The target is a fibrinogen C-terminal domain-containing protein from a eumetazoan animal, and the sequence used here may be just one domain of it. The binding site is made of loops and short helical stretches rich in aromatic side chains, with a few charged residues among them.

Target sequence: MNKHGGGWTVFQRRMNGKTTFYRDWNSYKRGFGNQSQEFWLGNDHLHQLTSQGKYKMRIDMEDFEKNRKYALYKKFSVGSESSSYVLSVSGYSGDAGDSLTHQNGQKFSTKDKDNDKWDKACAVVFKGAWWHNKCHYSNLNGLYLGGKHDSFANGVNWYHWKGYHYSLKETVMMIRKV

Starting binder, a 63-residue miniprotein: QNYEIVNAAPEGDPPVPIILVRKNGAEISLEDVLEVVRRHPKVREIFIITDDGRSLARIRVRR

A model of the two together, with the target as the first chain:
Amino acid sequence: MNKHGGGWTVFQRRMNGKTTFYRDWNSYKRGFGNQSQEFWLGNDHLHQLTSQGKYKMRIDMEDFEKNRKYALYKKFSVGSESSSYVLSVSGYSGDAGDSLTHQNGQKFSTKDKDNDKWDKACAVVFKGAWWHNKCHYSNLNGLYLGGKHDSFANGVNWYHWKGYHYSLKETVMMIRKV
Amino acid sequence: QNYEIVNAAPEGDPPVPIILVRKNGAEISLEDVLEVVRRHPKVREIFIITDDGRSLARIRVRR
């Protein structure tokens, strides 16, 4: 974790679409994938890390035309499983636009556990585990659709950069103790 | 109501998109859209979708 000053712990990576992210609660709880490639660290691990101190979060993103943008959040933590891994996030800066602060205070949802603010399941409709309210401005655990897509908001989307009809090539979500 | 608003975020992140989910195959009229625009002065984009997430329309709001 030597990019951006070192000491960063990566908890999510998208790069090639070879790992499915349309997974159940238990998978997101425990983690899945290969840490050298596409993976999710695990919500229990993320909670353990972010409950022990103050953490900031950085999200690096790349489209299919080698343009890169980032989002940085001065504060980031995830609650315990008993809170449904509630998101605490604030202090946005960066050049990608802020597609995550809207999700602050929301519970995590997966295809088999609906904790959102909608009577339908955001995670099922939009194929992505996330801190959905009703529903999301970002969907970085969504389907790897490989750029422009006709379907709505079910890709690896960051609305304020590429909109709901563009699935990013790469994402890296990482945290560092403040 | 012929629709449900599912992404109304009145503060924070401009541009503010609004998502209208069509109820039971009902048509969403121009009058419905104009009422949404009137009630949400910061809206820049409106997406109309089916209740299973299929895109029906994308409307850009100019001010």

All structures and effects on binding described here come from a predictive model, and none from an experiment. The binder's first strand runs past target W118 and K134, while its second and third strands face target Y137, F152, Y159 and Y164. Residues numbered above 100 always belong to the target, and the rest to the binder. Each mutant is compared with its parent, the best design up to that point.

The first mutant is P17I+G53I. Binder P17, in the second strand, rests against target Y137, Y159 and Y164, and G53, in a loop, only grazes V125 and F152. The pair is predicted to diminish binding severely, and the model cannot place the binder with confidence. A compact proline ring often sits well against tyrosines, and glycine allows turns that isoleucine resists, so either substitution could be responsible.

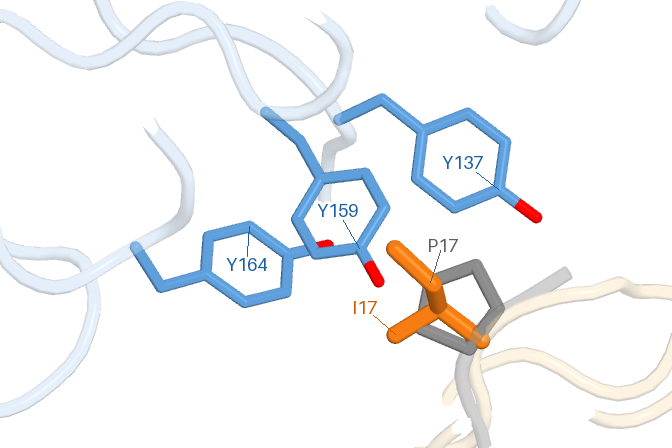
P17I laid onto the parent's pose beside target Y137, Y159 and Y164, with the old side chain in gray, the new one in orange and target residues in blue. These views use one predicted model apiece and draw its polar contacts as dashes; a bond that most other predictions lack is treated as absent in the text.

In V6T+F47L, the first-strand valine being replaced lies against target W118 and K134, and the third-strand phenylalanine against F152, Y159 and Y164. The calculation strongly disfavors this mutant and yields no reliable binding geometry. Threonine puts a hydroxyl into a nonpolar contact, while leucine takes a ring away from an aromatic cluster. Both are plausible costs, and this mutant cannot separate them.

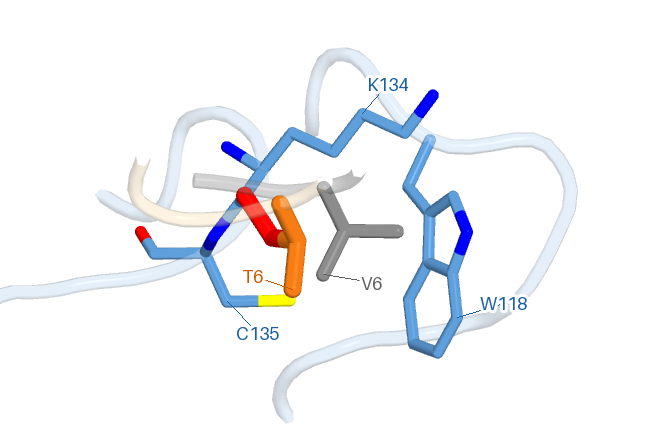
V6T with target W118, K134 and C135.

I49E alters a third-strand isoleucine that leans on target F152. Predicted binding falls sharply, with no dependable pose to inspect. The likely difficulty is that a carboxylate beside a phenyl ring gives up hydrophobic contact and some of its hydration, with no obvious partner to compensate.

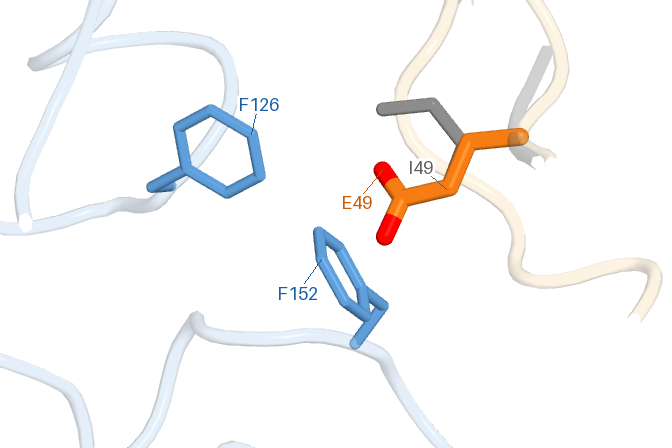
I49E laid onto the parent's pose, near target F126 and F152.

I49L replaces the same isoleucine, still against target F152, with its isomer. This too is disfavored by the calculation, though less heavily than glutamate, and the placement is again uncertain. Being hydrophobic is apparently not enough here. Isoleucine branches at the β-carbon, which suits a strand and may present its surface to the ring in a way leucine does not.

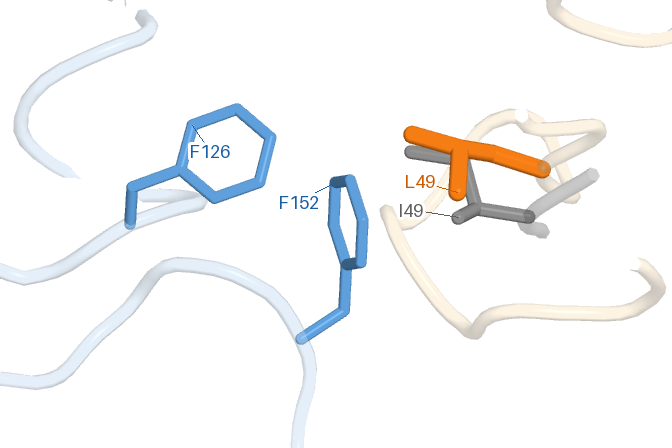
I49L with target F126 and F152.

D13E lengthens an acidic residue in a binder loop that has no persistent contact with the target. Predicted binding is essentially unchanged, so the parent stays. E13 finds no steady partner either, as one might expect of an exposed position. Hydrogen bonds from binder N7 to target Y164 and from the P15 backbone to H160 disappear, evidently at little cost.

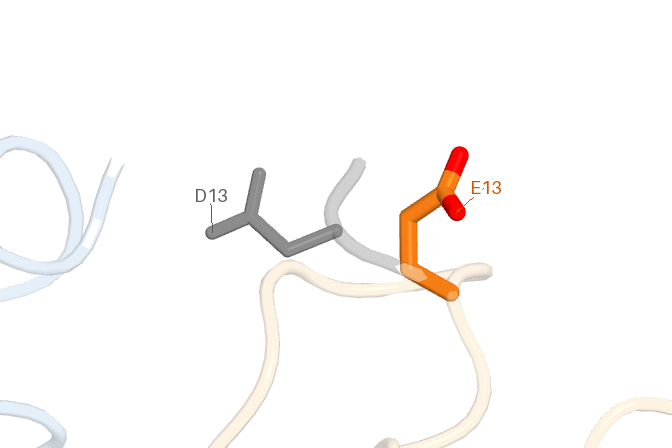
D13E, with the parent laid onto the mutant's pose and no target residue near enough to draw.

With I49T, the isoleucine against target F152 gives way to a smaller β-branched residue. The substitution is predicted to diminish binding, and the binder's position is poorly defined. Threonine keeps the branching but brings a hydroxyl and less nonpolar surface. Taken with glutamate and leucine, this suggests that position 49 depends on both the shape and the hydrophobicity of isoleucine.

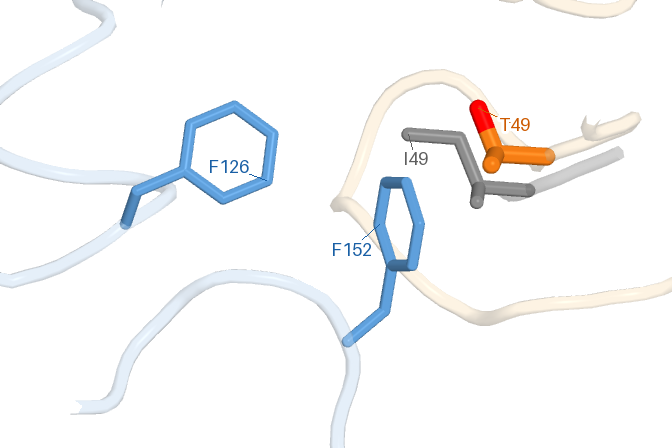
I49T with target F126 and F152.

E4T falls in the first strand, where the glutamate hydrogen-bonds to target W118 and lies along K134, forming a salt bridge with it. It is also close to the like-charged D119. The calculation disfavors the mutant. T4 only brushes K134, and elsewhere I49 picks up contact with target F126 while the P15 backbone loses its bond to H160. The salt bridge and hydrogen bond to W118 seem to be worth more than any relief from repulsion by D119.

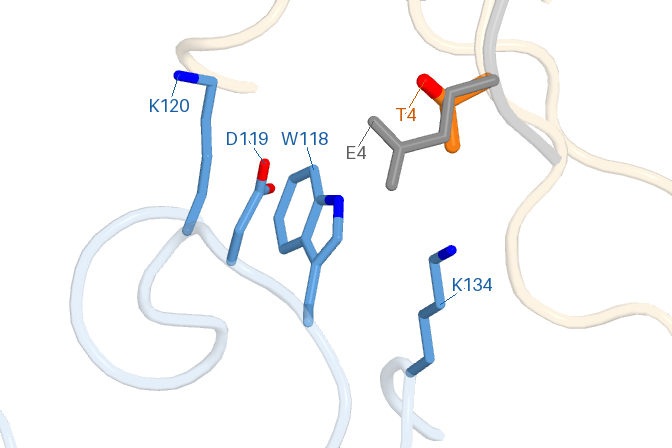
E4T with target W118, D119, K120 and K134.

N7P changes the loop residue just after the first strand. This asparagine makes a main-chain hydrogen bond with the backbone of target K134, rests on Y137 and hydrogen-bonds to Y164. Binding is predicted to diminish. P7 makes only glancing contact with H102 and Y137, and neighboring V6 comes away from W118. Proline has neither a backbone NH nor a polar side chain, so it probably cannot hold this segment against the target.

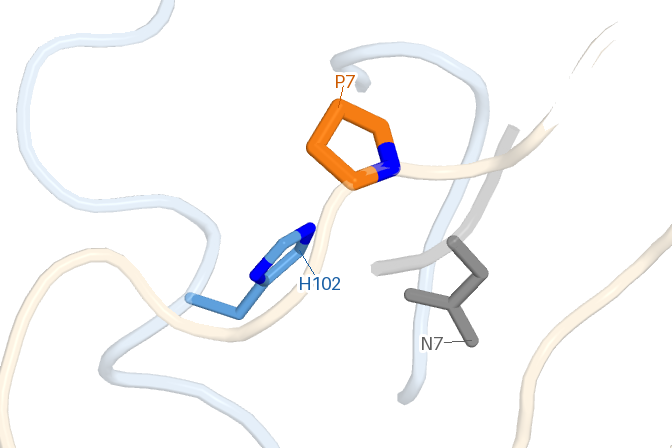
N7P near target H102, with the parent laid onto the mutant's pose.

I19W substitutes a second-strand isoleucine whose contact is with target F152. It is predicted to boost binding greatly, and the mutant becomes the parent. W19 keeps F152, reaches F126, C135, A153 and Y164, and hydrogen-bonds to Y164 as well. The indole appears to fill a largely aromatic recess that isoleucine left partly empty, with its NH available as a donor. The surroundings also seem to settle: binder N7 gains hydrogen bonds to target H102 and the H136 backbone, and binder S55 now meets F152.

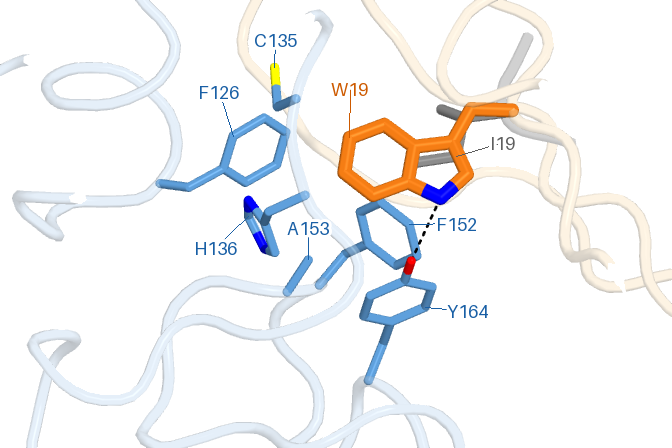
I19W with target F126, C135, H136, F152, A153 and Y164.

On this new parent, F47H exchanges the ring that lies among target F152, Y159 and Y164 for an imidazole. The exchange is disfavored by the calculation. H47 still touches F152 and Y164 but loses Y159, and a new contact between binder P10 and target H102 does not make up the difference. The smaller, more polar ring probably covers this aromatic patch less well than phenylalanine.

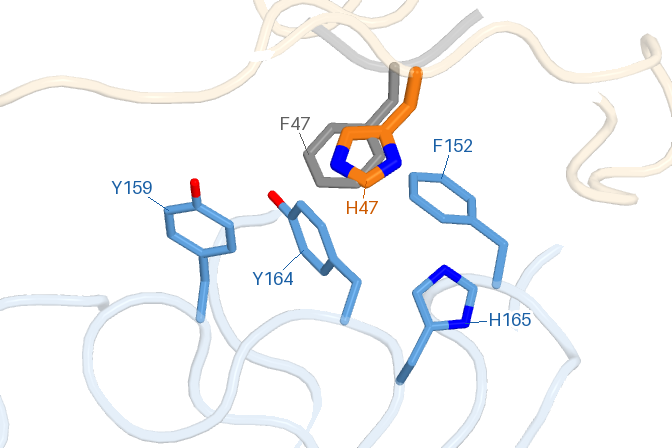
F47H with target F152, Y159, Y164 and H165.

V6I adds a carbon to the valine lying against target W118 and K134. The calculation favors it, and I6 is carried forward alongside W19. Its partners are the same, so the contacts alone do not explain the gain. A somewhat larger nonpolar side chain may simply fit more snugly against the indole and the aliphatic part of the lysine.

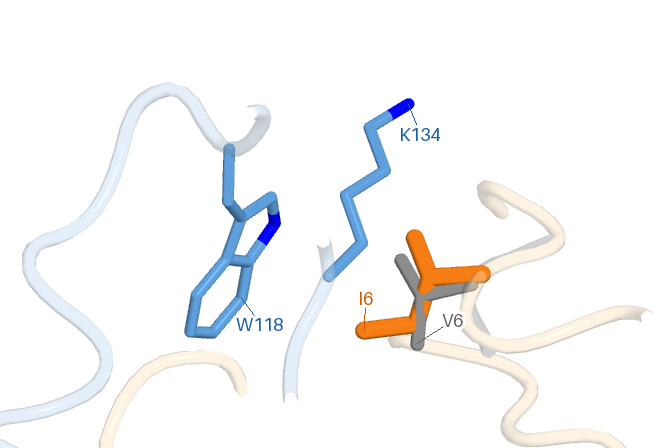
V6I with target W118 and K134.

N7H is made where the asparagine now hydrogen-bonds to target H102, Y164 and the H136 backbone, uses its own backbone to bond with K134 and Y137, and rests against both of those residues. Predicted binding drops. H7 loses that network and merely skims H102 and K134. Histidine can donate and accept hydrogen bonds, but its bulkier ring presumably cannot reproduce the geometry of the small amide.

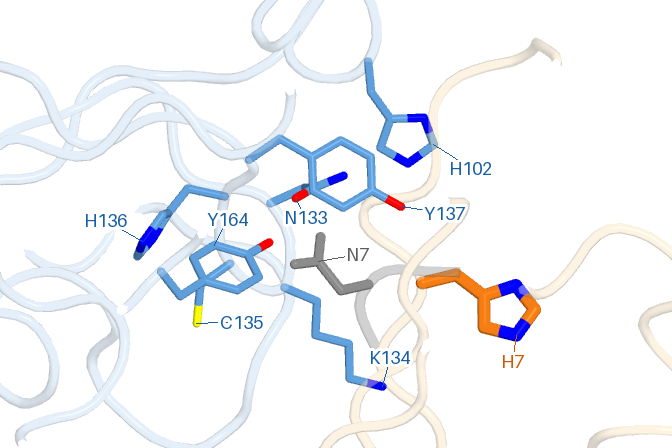
N7H with target H102, N133, K134, C135, H136, Y137 and Y164.

I6L+S55P combines a change at the isoleucine touching target W118 and K134 with one at the loop serine beside F152. Together they are predicted to boost binding, and both pass into the parent. L6 keeps the same partners, while P55 retains F152 and adds H165. Binder N7 gains a hydrogen bond to the C135 backbone, giving up its bond to Y164 and its nonpolar contact with K134. Proline may stiffen the loop and offer a better surface to the target's rings, or leucine may fit better, but neither is tested alone.

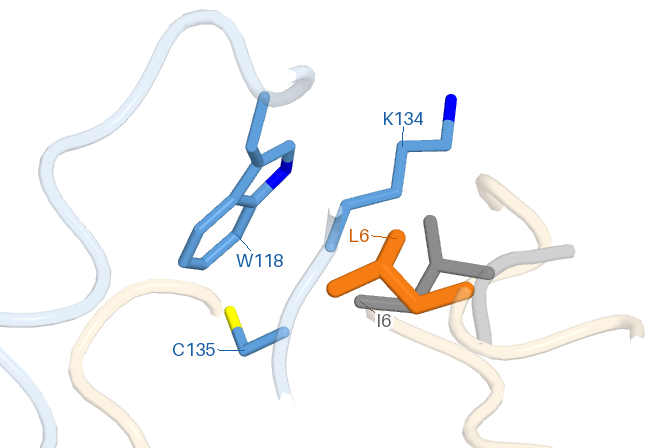
I6L with target W118, K134 and C135.

The next mutant is N7S+F47Q. Binder N7 hydrogen-bonds to target H102, Y137 and the backbone of K134, C135 and H136, and F47 sits against F152, Y159 and Y164. The calculation disfavors the combination by a wide margin. S7 keeps only the main-chain bond to K134 and contact with Y137, Q47 keeps only F152, and binder V16 moves against Y137. Serine is probably too short to stand in for asparagine, and glutamine lacks an aromatic face, though how the penalty divides between them is unknown.

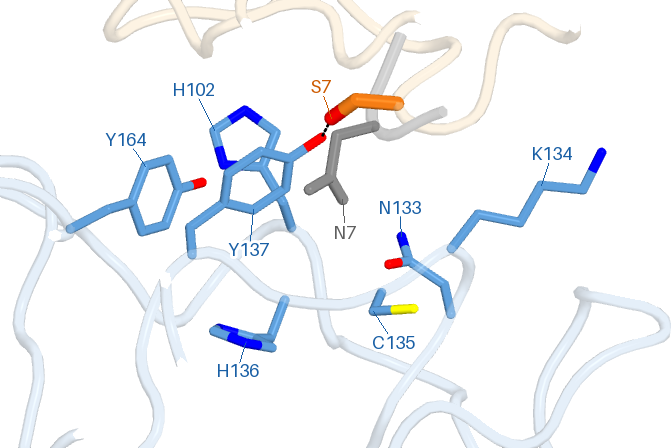
N7S with target H102, N133, K134, C135, H136, Y137 and Y164.

I5L affects a first-strand residue that, in the current parent, has only marginal contact with target K134. The calculation is indifferent to it, and isoleucine is retained. L5 is just as peripheral, which may be why the isomer swap that is costly at position 49 is tolerated here.

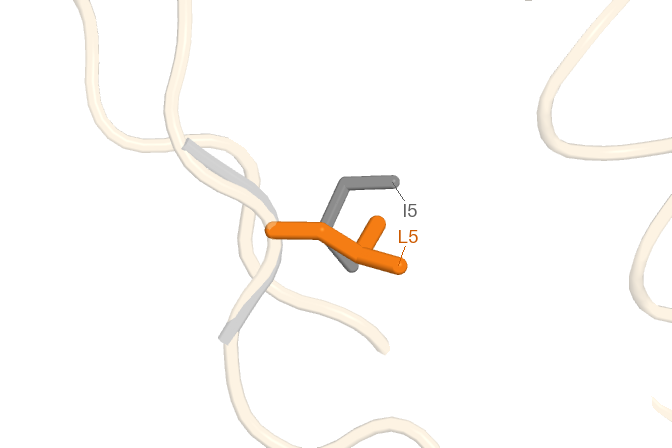
I5L, with no target residue near enough to draw.

N7I puts a nonpolar side chain in place of the asparagine that bonds to target H102 and to the stretch from K134 to Y137. It is predicted to diminish binding drastically, leaving no trustworthy pose. Isoleucine cannot make side-chain hydrogen bonds and may crowd the target's backbone. As with proline, histidine and serine, the likely problem is loss of a well-fitted amide.

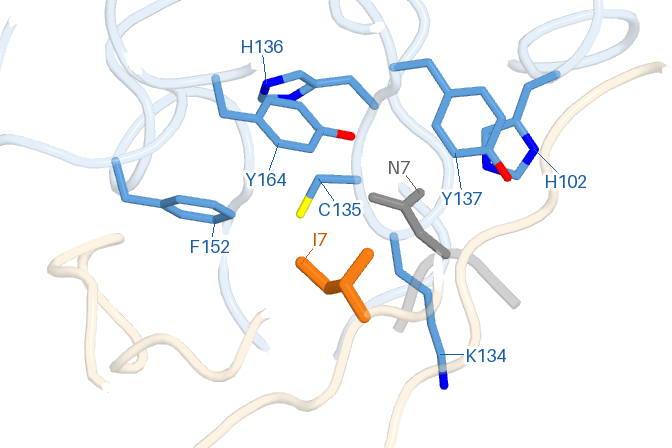
N7I laid onto the parent's pose, with target H102, K134, C135, H136, Y137, F152 and Y164.

The best design is therefore V6L+I19W+S55P relative to the start. It is predicted to bind far better than the starting design, and its interface is modelled with confidence.

Final sequence: QNYEILNAAPEGDPPVPIWLVRKNGAEISLEDVLEVVRRHPKVREIFIITDDGRPLARIRVRR

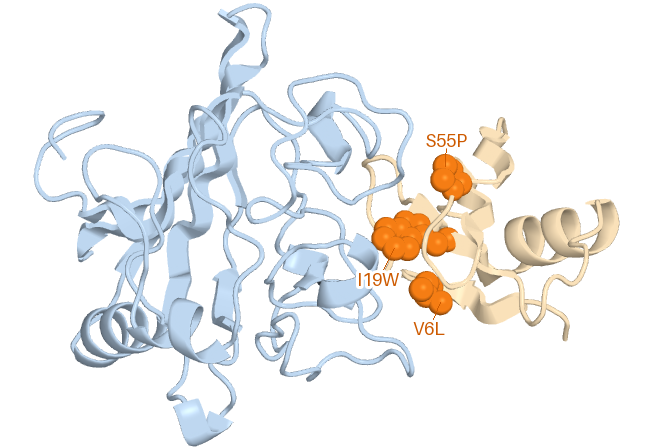
The final complex, with the target in pale blue, the binder in pale orange and the side chains that differ from the start as orange spheres.

For this target, the predictions favor a binder that covers the aromatic surface around F152 and Y164 with well-shaped hydrophobic side chains. Tryptophan at binder position 19 matters most among the gains, reaching toward target F126, C135, H136 and A153 while hydrogen-bonding to Y164. Around it they favor phenylalanine at 47 and isoleucine at 49. Prolines at 17 and 55 also lie against target rings, although their evidence comes only from paired substitutions.

Along target K134 to Y137, the predictions favor asparagine at binder position 7 for its hydrogen bonds, isoleucine or leucine at 6 against W118 and K134, and glutamate at 4 to pair with those same residues. Positions 5 and 13 tolerate the conservative changes tried. The calculation argues against charged or polar side chains at 47 and 49, against leucine at 49, against trading the glutamate at 4 for a short neutral residue, and against replacing the asparagine at 7.